# Variants of a minibinder against a HIRAN domain-containing protein

The target was a HIRAN domain-containing protein from Methanobrevibacter, possibly represented by a single domain.

Target sequence: MANIEKIPTEIGKYIGYIHNGGEVEPFISDIYLISLPVAGLHYYIDDDFLDNVKRDDQLKFYREKNNPRDEHAILVRYDGVKVGYIPRNSNKILSNLMDGGKEIYGIVSNVSDYGAYKTIWFKVFLRE

Starting binder sequence: MTVEEFLEQFKEYLAELEKFKGNPEAEPFIKFVKYVVKSFEEAIEKGDLAKAEEFKEVTQEDAIEAKEALEELRAAAQ

Predicted structure:
């Protein structure tokens, strides 16, 4: 079951400002929702491609309403390249947000290495 | 479900999928499930239990997808 949490801290690449003892510091104002691994990554990309994926890089999400296997499917792209999907067990609420006109995006946390199998862990943010 | 039980589930899916070897719709799943099995076995062999448990979480969706692919292959063969 997917969990959506709001964390009121500096996460991702959007910039806001806080007043801290006379200093103005940038901070992230977008809402953190959940951390997820990319599902199905090895169907779409190889290990050489993964060497290009860095922490804090952005992932873009695209709704696949026509997906015959999953009506809530959300495609994940890195630098224009399909890298997989948001896991099916976590995509219903996220797909409903997108269908309701909300913008969500991902920020890479790390590339996880399980030997022959590798994936990308990322944080999902809701753009205000 | 334990890591070992979950790994056995993927091995069972692989055995069933291999009955469709040569079918272009089955071949990507055969290759993918082999990667999953190999990665579990490597983590267990190294004794890296924390990594094996994390990988079980990561592959929950992959187990569902493998089962559904197998069901579709069986239905198409009827």
């Amino acid at each position: 079951m997917a969990n959506i949490e709001k964390i009121p801290t500096e996460i991702g690449k959007y910039i806001g400002y806080i007043h801290n003892g006379g200093e103005v510091e940038p901070f992230i104002s977008d809402i953190y929702l959940i951390s997820l691994p990319v599902a199905g990554l090895h169907y779409y990309i190889d290990d050489d491609f993964l060497d290009n994926v860095k922490r804090d890089d952005q992932l873009k999400f695209y709704r696949e309403k026509n997906n015959p296997r999953d009506e809530h499917a959300i495609l994940v792209r890195y630098d224009g390249v399909k890298v997989g999907y948001i896991p099916r067990n976590s995509n219903k609420i996220l797909s409903n947000l997108m269908d309701g006109g909300k913008e969500i995006y991902g920020i890479v946390s790390n590339v996880s290495d399980y030997g022959a199998y590798k994936t990308i862990w990322f944080k999902v943010f809701l753009r205000e | 479900m334990t890591v070992e039980e979950f790994l056995e589930q993927f091995k069972e899916y692989l055995a069933e999928l291999e009955k469709f070897k040569g079918n272009p719709e089955a071949e990507p799943f055969i290759k993918f499930v082999k990667y999953v099995v190999k990665s579990f076995e490597e983590a267990i062999e190294k004794g890296d239990l924390a990594k094996a448990e994390e990988f079980k979480e990561v592959t929950q969706e992959d187990a569902i997808e493998a089962k559904e692919a197998l069901e579709e292959l069986r239905a198409a063969a009827q």

All structures and binding effects described here were computed, and none was measured.

1. The first edit, F55S, replaced a phenylalanine in helix 3 of the binder that rested against the target's Tyr114 and Tyr117. With serine in place, the binder was predicted to underperform the starting design, which remained the best design so far. The variant could not be placed reliably on the target, so its contacts were unknown. A small polar side chain presumably could not supply the nonpolar surface that the ring had offered both tyrosines.

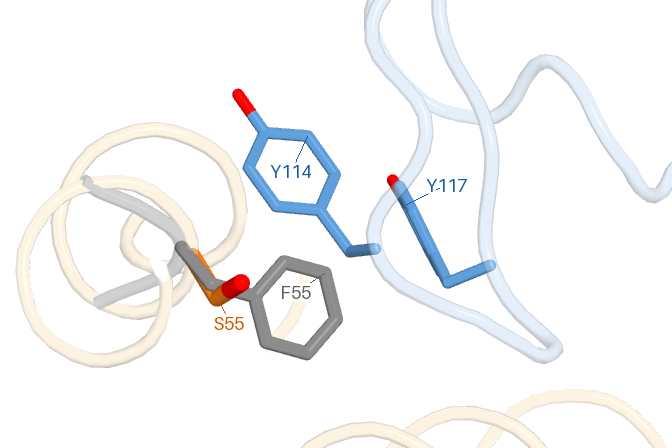
F55S beside target Tyr114 and Tyr117, with the variant laid onto the earlier design's pose, the old side chain in gray, the new one in orange and target residues in blue. Throughout, dashed lines are the polar contacts of just the one model drawn; some don't hold up in repeat predictions, and the text doesn't count them.

2. E72Q removed the charge from a helix 3 glutamate that only grazed target Arg69. The edit left predicted affinity about where it had been and was not kept. Gln72 had no persistent partner, while binder Glu65 gained a salt bridge to target Arg69 and binder Tyr35 met target Ala116. The original contact may have been worth little, or the new ones may have compensated.

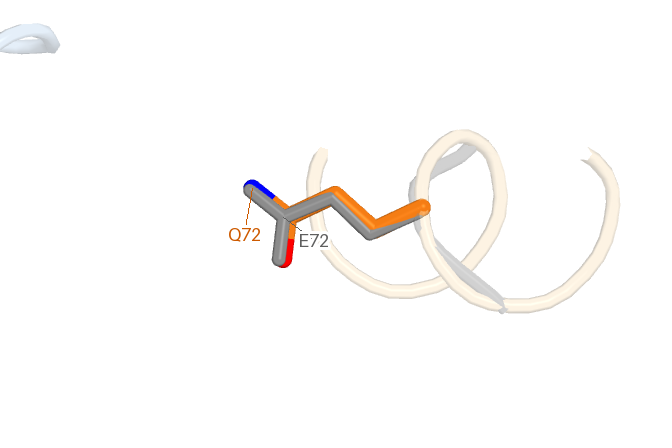
E72Q, with the old binder laid onto the new pose and no target residue near enough to be drawn.

3. T59Y put a tyrosine in place of Thr59, a helix 3 residue that lay against target Tyr117. On evaluation, this binder was predicted to bind far more weakly than the best design so far, and it was set aside. No dependable pose emerged. One plausible reading was that the space beside Tyr117 accommodated a compact threonine but had no room for a phenol ring.

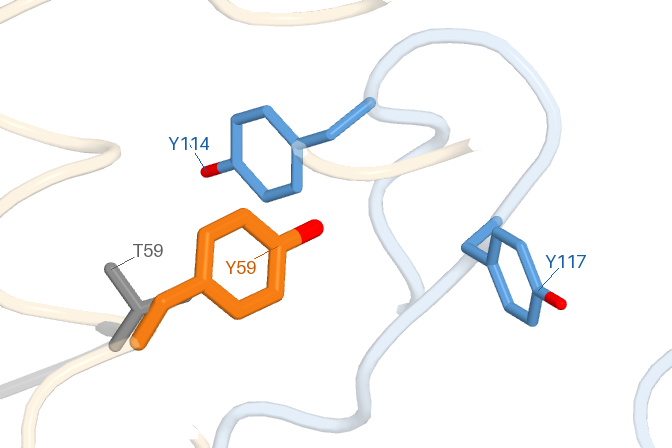
T59Y with target Tyr114 and Tyr117.

4. E61W altered a helix 3 glutamate that touched target Ala39, Pro87 and Arg88, forming both a salt bridge with that arginine and a hydrogen bond to its backbone. The variant engaged the target about as strongly in the model as the best design so far did, and was not retained. Trp61 lay against target Ala39 and Gly40, and binder Asp62 gained packing against target Tyr117. This new packing may have roughly offset the lost interactions with Pro87 and Arg88.

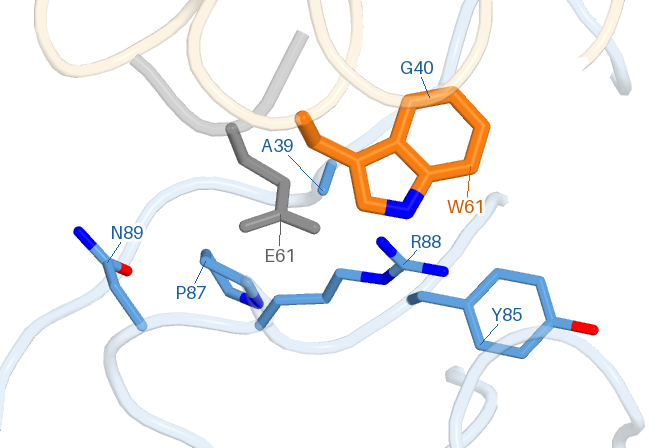
E61W among target Ala39, Gly40, Tyr85, Pro87, Arg88 and Asn89.

5. E61D shortened the same glutamate, the neighbour of target Ala39, Pro87 and Arg88, by one methylene group. The edit was expected to leave the binder holding the target more tightly, and the variant became the best design so far. Asp61 kept these neighbours and the backbone hydrogen bond but gave up the salt bridge, while binder Asp62 again settled against target Tyr117. A compact fit that preserved the hydrogen bond therefore seemed to matter more than the ion pair.

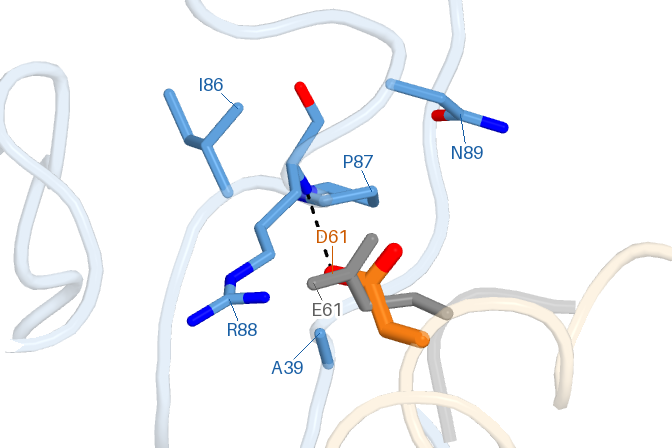
E61D among target Ala39, Ile86, Pro87, Arg88 and Asn89.

6. F29I, made on the design carrying E61D, changed a helix 2 phenylalanine that leaned on target Tyr43. The result was approximate parity in predicted affinity, and Phe29 stayed. Ile29 made only glancing contact with the tyrosine, which suggested that close packing from this position contributed little.

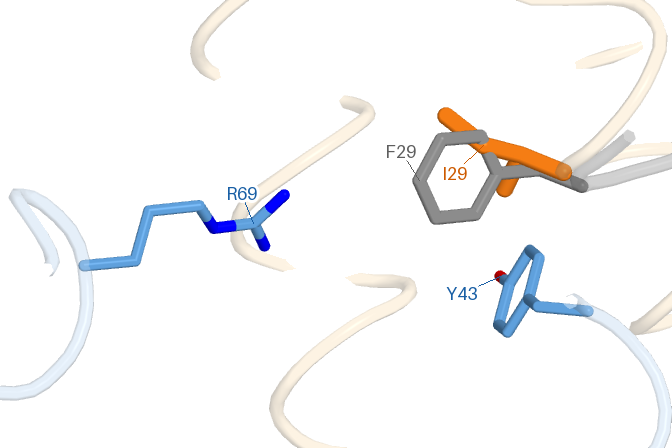
F29I with target Tyr43 and Arg69.

7. I64V trimmed one carbon from a helix 3 isoleucine that just brushed target Arg88. With valine in place, the binder roughly matched the best design so far in computed binding, and the edit was dropped. Val64 touched the arginine equally lightly, as might be expected of a conservative exchange at a marginal contact.

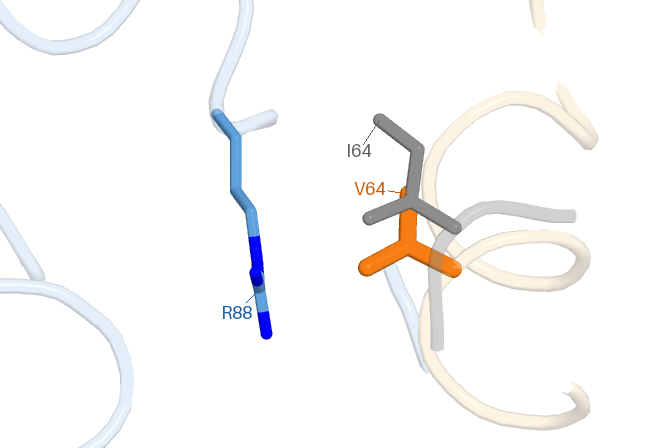
I64V beside target Arg88.

8. E54K reversed the charge of a helix 3 glutamate that hydrogen-bonded to target Tyr114 and lay against both that residue and target Trp121. The edit greatly weakened predicted affinity and was discarded. The variant's position on the target was too uncertain for contacts to be assigned. A carboxylate can accept a hydrogen bond from a tyrosine hydroxyl whereas a charged lysine cannot, so loss of that bond was a possible cause.

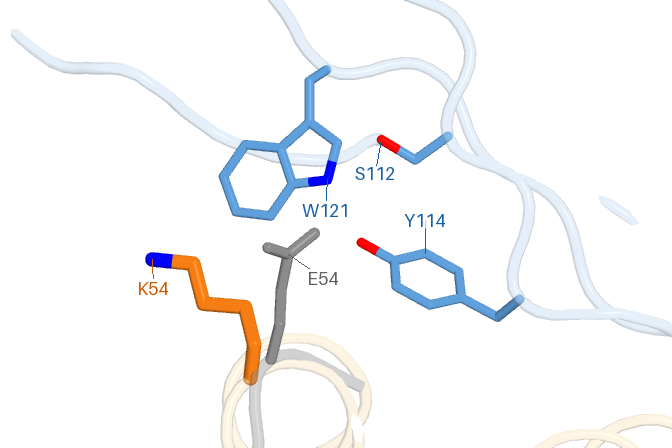
E54K near target Ser112, Tyr114 and Trp121, with the variant laid onto the earlier design's pose.

9. E54Y placed a neutral aromatic residue at the same site, where glutamate had contacted target Tyr114 and Trp121. This binder was computed to bind far more weakly than the best design so far, so Glu54 was retained. Again, no trustworthy pose was obtained. Since neither lysine nor tyrosine could stand in, the site appeared to depend on the carboxylate, the size of glutamate, or both.

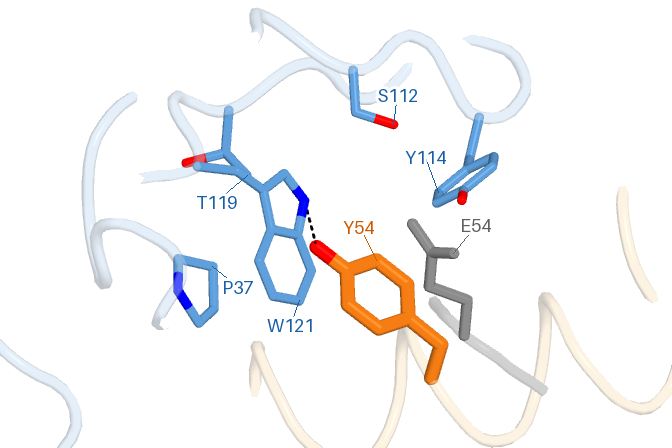
E54Y among target Pro37, Ser112, Tyr114, Thr119 and Trp121.

10. E72I introduced a branched hydrophobic residue in place of Glu72, which in the best design so far formed a salt bridge from helix 3 to target Arg69. The variant was predicted to engage the target about as strongly as that design did, and was not carried forward. Ile72 only skimmed the arginine. Together with E72Q, this implied that the charge was dispensable, perhaps because water competes effectively with exposed ion pairs.

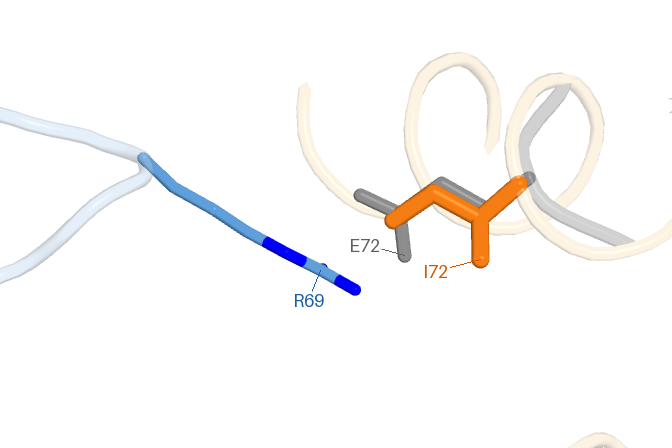
E72I beside target Arg69.

11. A69E added an acidic side chain to helix 3, where the binder's Ala69 had made no lasting contact with the target. The edit was expected to leave binding about as tight as before, and alanine was kept. Binder Glu69 formed a salt bridge with target Arg69, but binder Asp62 lost its packing against target Tyr117. The two changes may have cancelled, or the added bridge may simply have carried little weight.

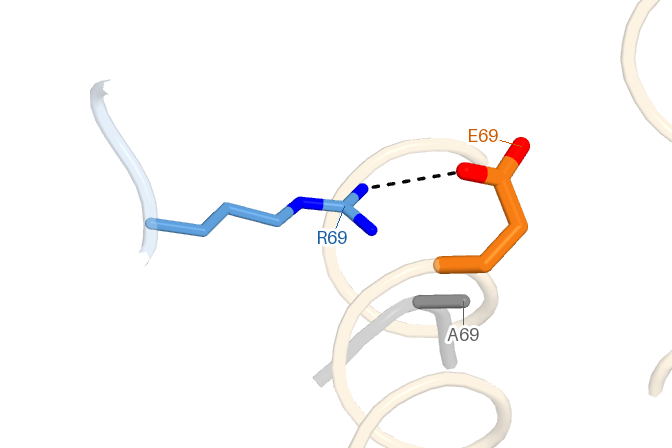
The binder edit A69E beside the target's Arg69.

12. F32H exchanged a helix 2 phenylalanine, in contact with target His42, Tyr43 and Tyr117, for histidine. The variant showed a gain in predicted affinity and became the best design so far, now carrying F32H and E61D. His32 touched the same target residues, so the contacts alone did not explain the gain. A smaller side chain may have been easier to accommodate among the target's rings.

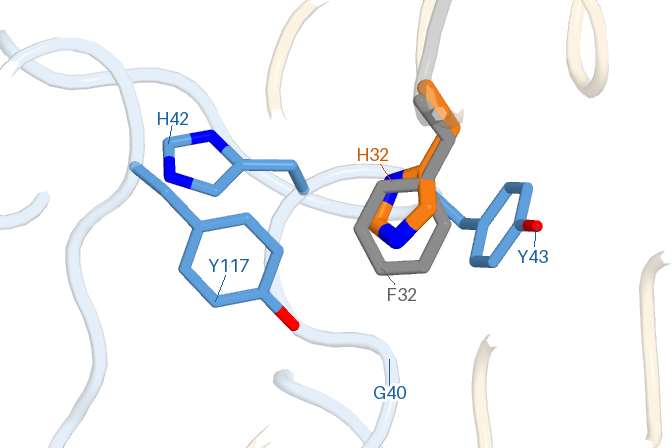
F32H among target Gly40, His42, Tyr43 and Tyr117.

13. Y35K replaced a helix 2 tyrosine that sat against target His42. With lysine in place, the binder was predicted to outperform the best design so far, and the edit joined F32H and E61D. Lys35 lay against target Ala116 instead of the histidine. Exchanging a rigid ring for a flexible chain may have eased crowding. The positive charge may also have suited the target's Asp46 and Asp47, although Lys35 formed no salt bridge in this variant.

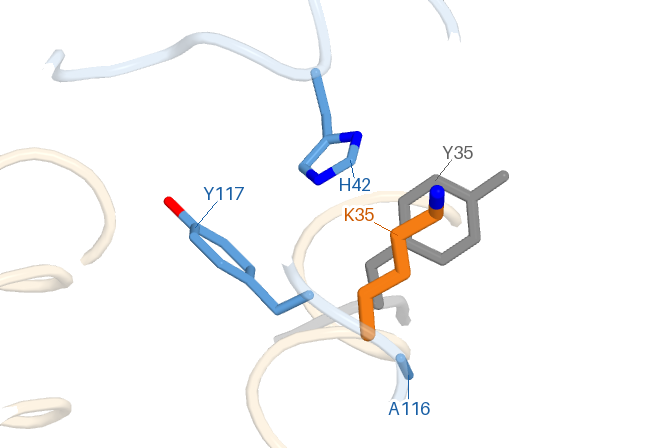
Y35K with target His42, Ala116 and Tyr117.

14. D61F returned to helix 3, where Asp61 touched target Ala39, Pro87 and Arg88 and hydrogen-bonded to the arginine's backbone. Evaluation predicted far weaker binding than for the best design so far, and aspartate stayed. Phe61 met target Ala39, Gly40 and Tyr43, abandoning Pro87 and Arg88, and that loss was a likely contributor. Tryptophan had given up the same partners without penalty, but it had been compared with the less favorable glutamate, before helix 2 was edited. The contacts did not fully account for the difference.

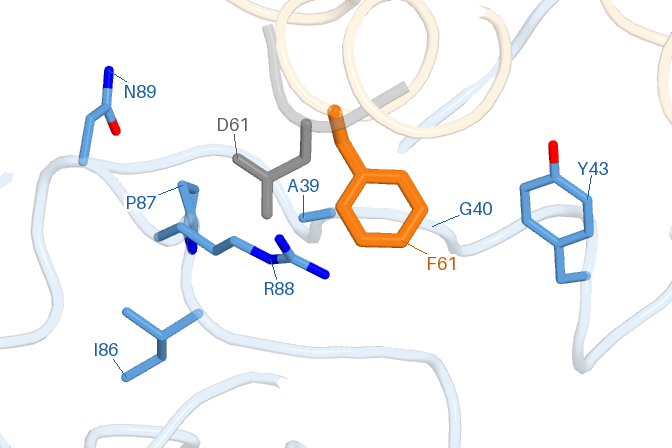
D61F among target Ala39, Gly40, Tyr43, Pro87 and Arg88.

15. E42V substituted valine for a helix 2 glutamate at the fringe of target Tyr114, Gly115 and Ala116. As modelled, the variant engaged the target about as strongly as the best design so far did, and it was not adopted. Val42 had no consistent contact, while binder Glu57 came to rest on target Trp121. The glutamate's light contact with this loop seemed to have added little.

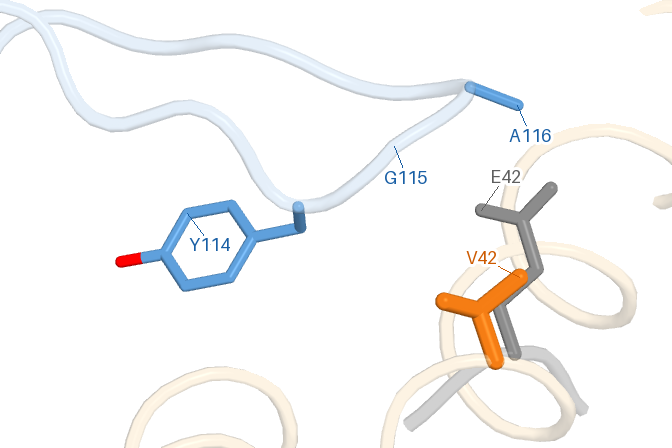
E42V beside target Tyr114, Gly115 and Ala116.

16. I64E placed a negative charge on helix 3 where Ile64 by then lay against target Arg88. The edit was expected to leave the binder holding the target about as tightly as before, and isoleucine was retained. Glu64 formed a salt bridge with the arginine, but this may only have repaid the lost packing and the cost of stripping water from a carboxylate. As with I64V, the position appeared tolerant.

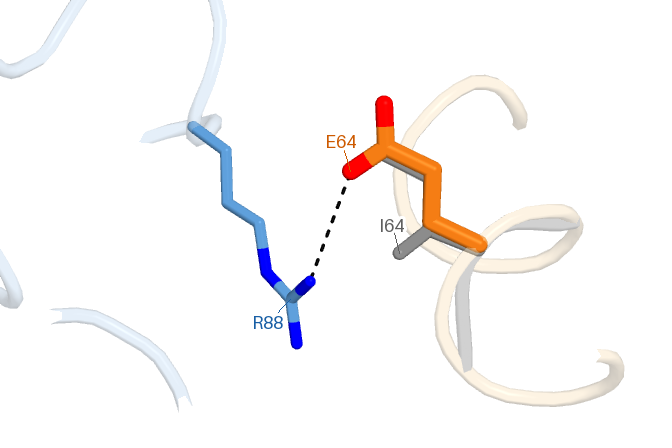
I64E beside target Arg88.

17. H32G removed the helix 2 side chain that contacted target His42, Tyr43 and Tyr117. With glycine in place, the binder was predicted to outperform the best design so far, and the edit was kept. Gly32 scarcely reached His42 and Tyr43, but binder Pro28 gained packing against Tyr43, and binder Lys31 formed hydrogen bonds to the backbone of target His42 and Ile45. Meanwhile, binder Lys35, Glu54 and Val58 lost their respective contacts with target Ala116, Trp121 and Tyr117. Each reduction in size at position 32 had helped, suggesting that less bulk let helix 2 settle more favorably against the target, despite glycine's usual cost to helix stability.

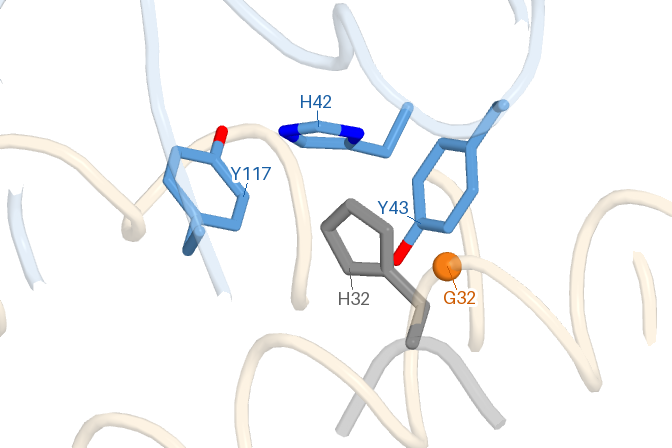
H32G with target His42, Tyr43 and Tyr117.

The best design overall was variant 17, which differed from the start by F32G, Y35K and E61D. It was predicted to bind far better than the starting design, and its interface was modelled with confidence.

Final binder sequence: MTVEEFLEQFKEYLAELEKFKGNPEAEPFIKGVKKVVKSFEEAIEKGDLAKAEEFKEVTQDDAIEAKEALEELRAAAQ

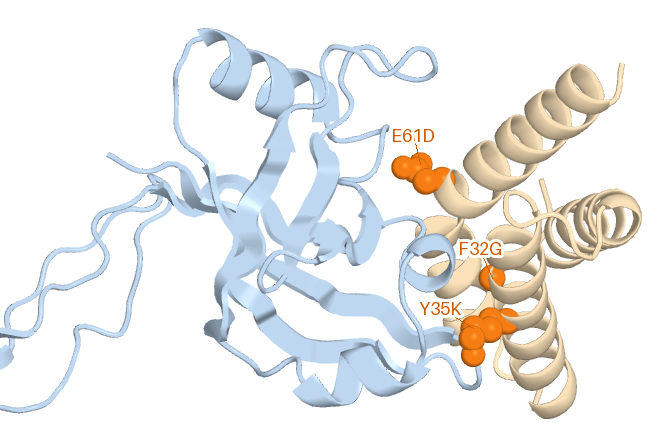
The whole final complex, with the target in pale blue, the binder in pale orange and the side chains that differ from the start as orange spheres.

Taken together, the predictions favored a binder whose helix 3 fitted closely around target Tyr114 and Tyr117. This called for a hydrogen-bonding glutamate at binder position 54, a large nonpolar ring at 55 and a compact residue such as threonine at 59. At 61, the preferred residue was a short aspartate that reached the backbone of target Arg88. In the final model, binder Ser39 also hydrogen-bonded to the backbone of target Tyr114, Ala116 and Tyr117, and binder Asp62 bonded to target Gly40, Tyr43 and Tyr117, although no edit tested either position.

On helix 2, the predictions favored minimal bulk at position 32 and lysine over tyrosine at 35. In the final arrangement, binder Lys31 and Lys35 formed salt bridges with target Asp46 and Asp47, respectively, while binder Pro28, Phe29 and Val33 lay against target Tyr43. Binder positions 29, 42, 64, 69 and 72 tolerated the edits tried, and adding salt bridges to target Arg69 or Arg88 brought no clear predicted benefit. The changes to avoid, according to the predictions, were lysine or tyrosine at 54, a small polar residue such as serine at 55, a bulky ring at 59, and phenylalanine in place of the aspartate at 61.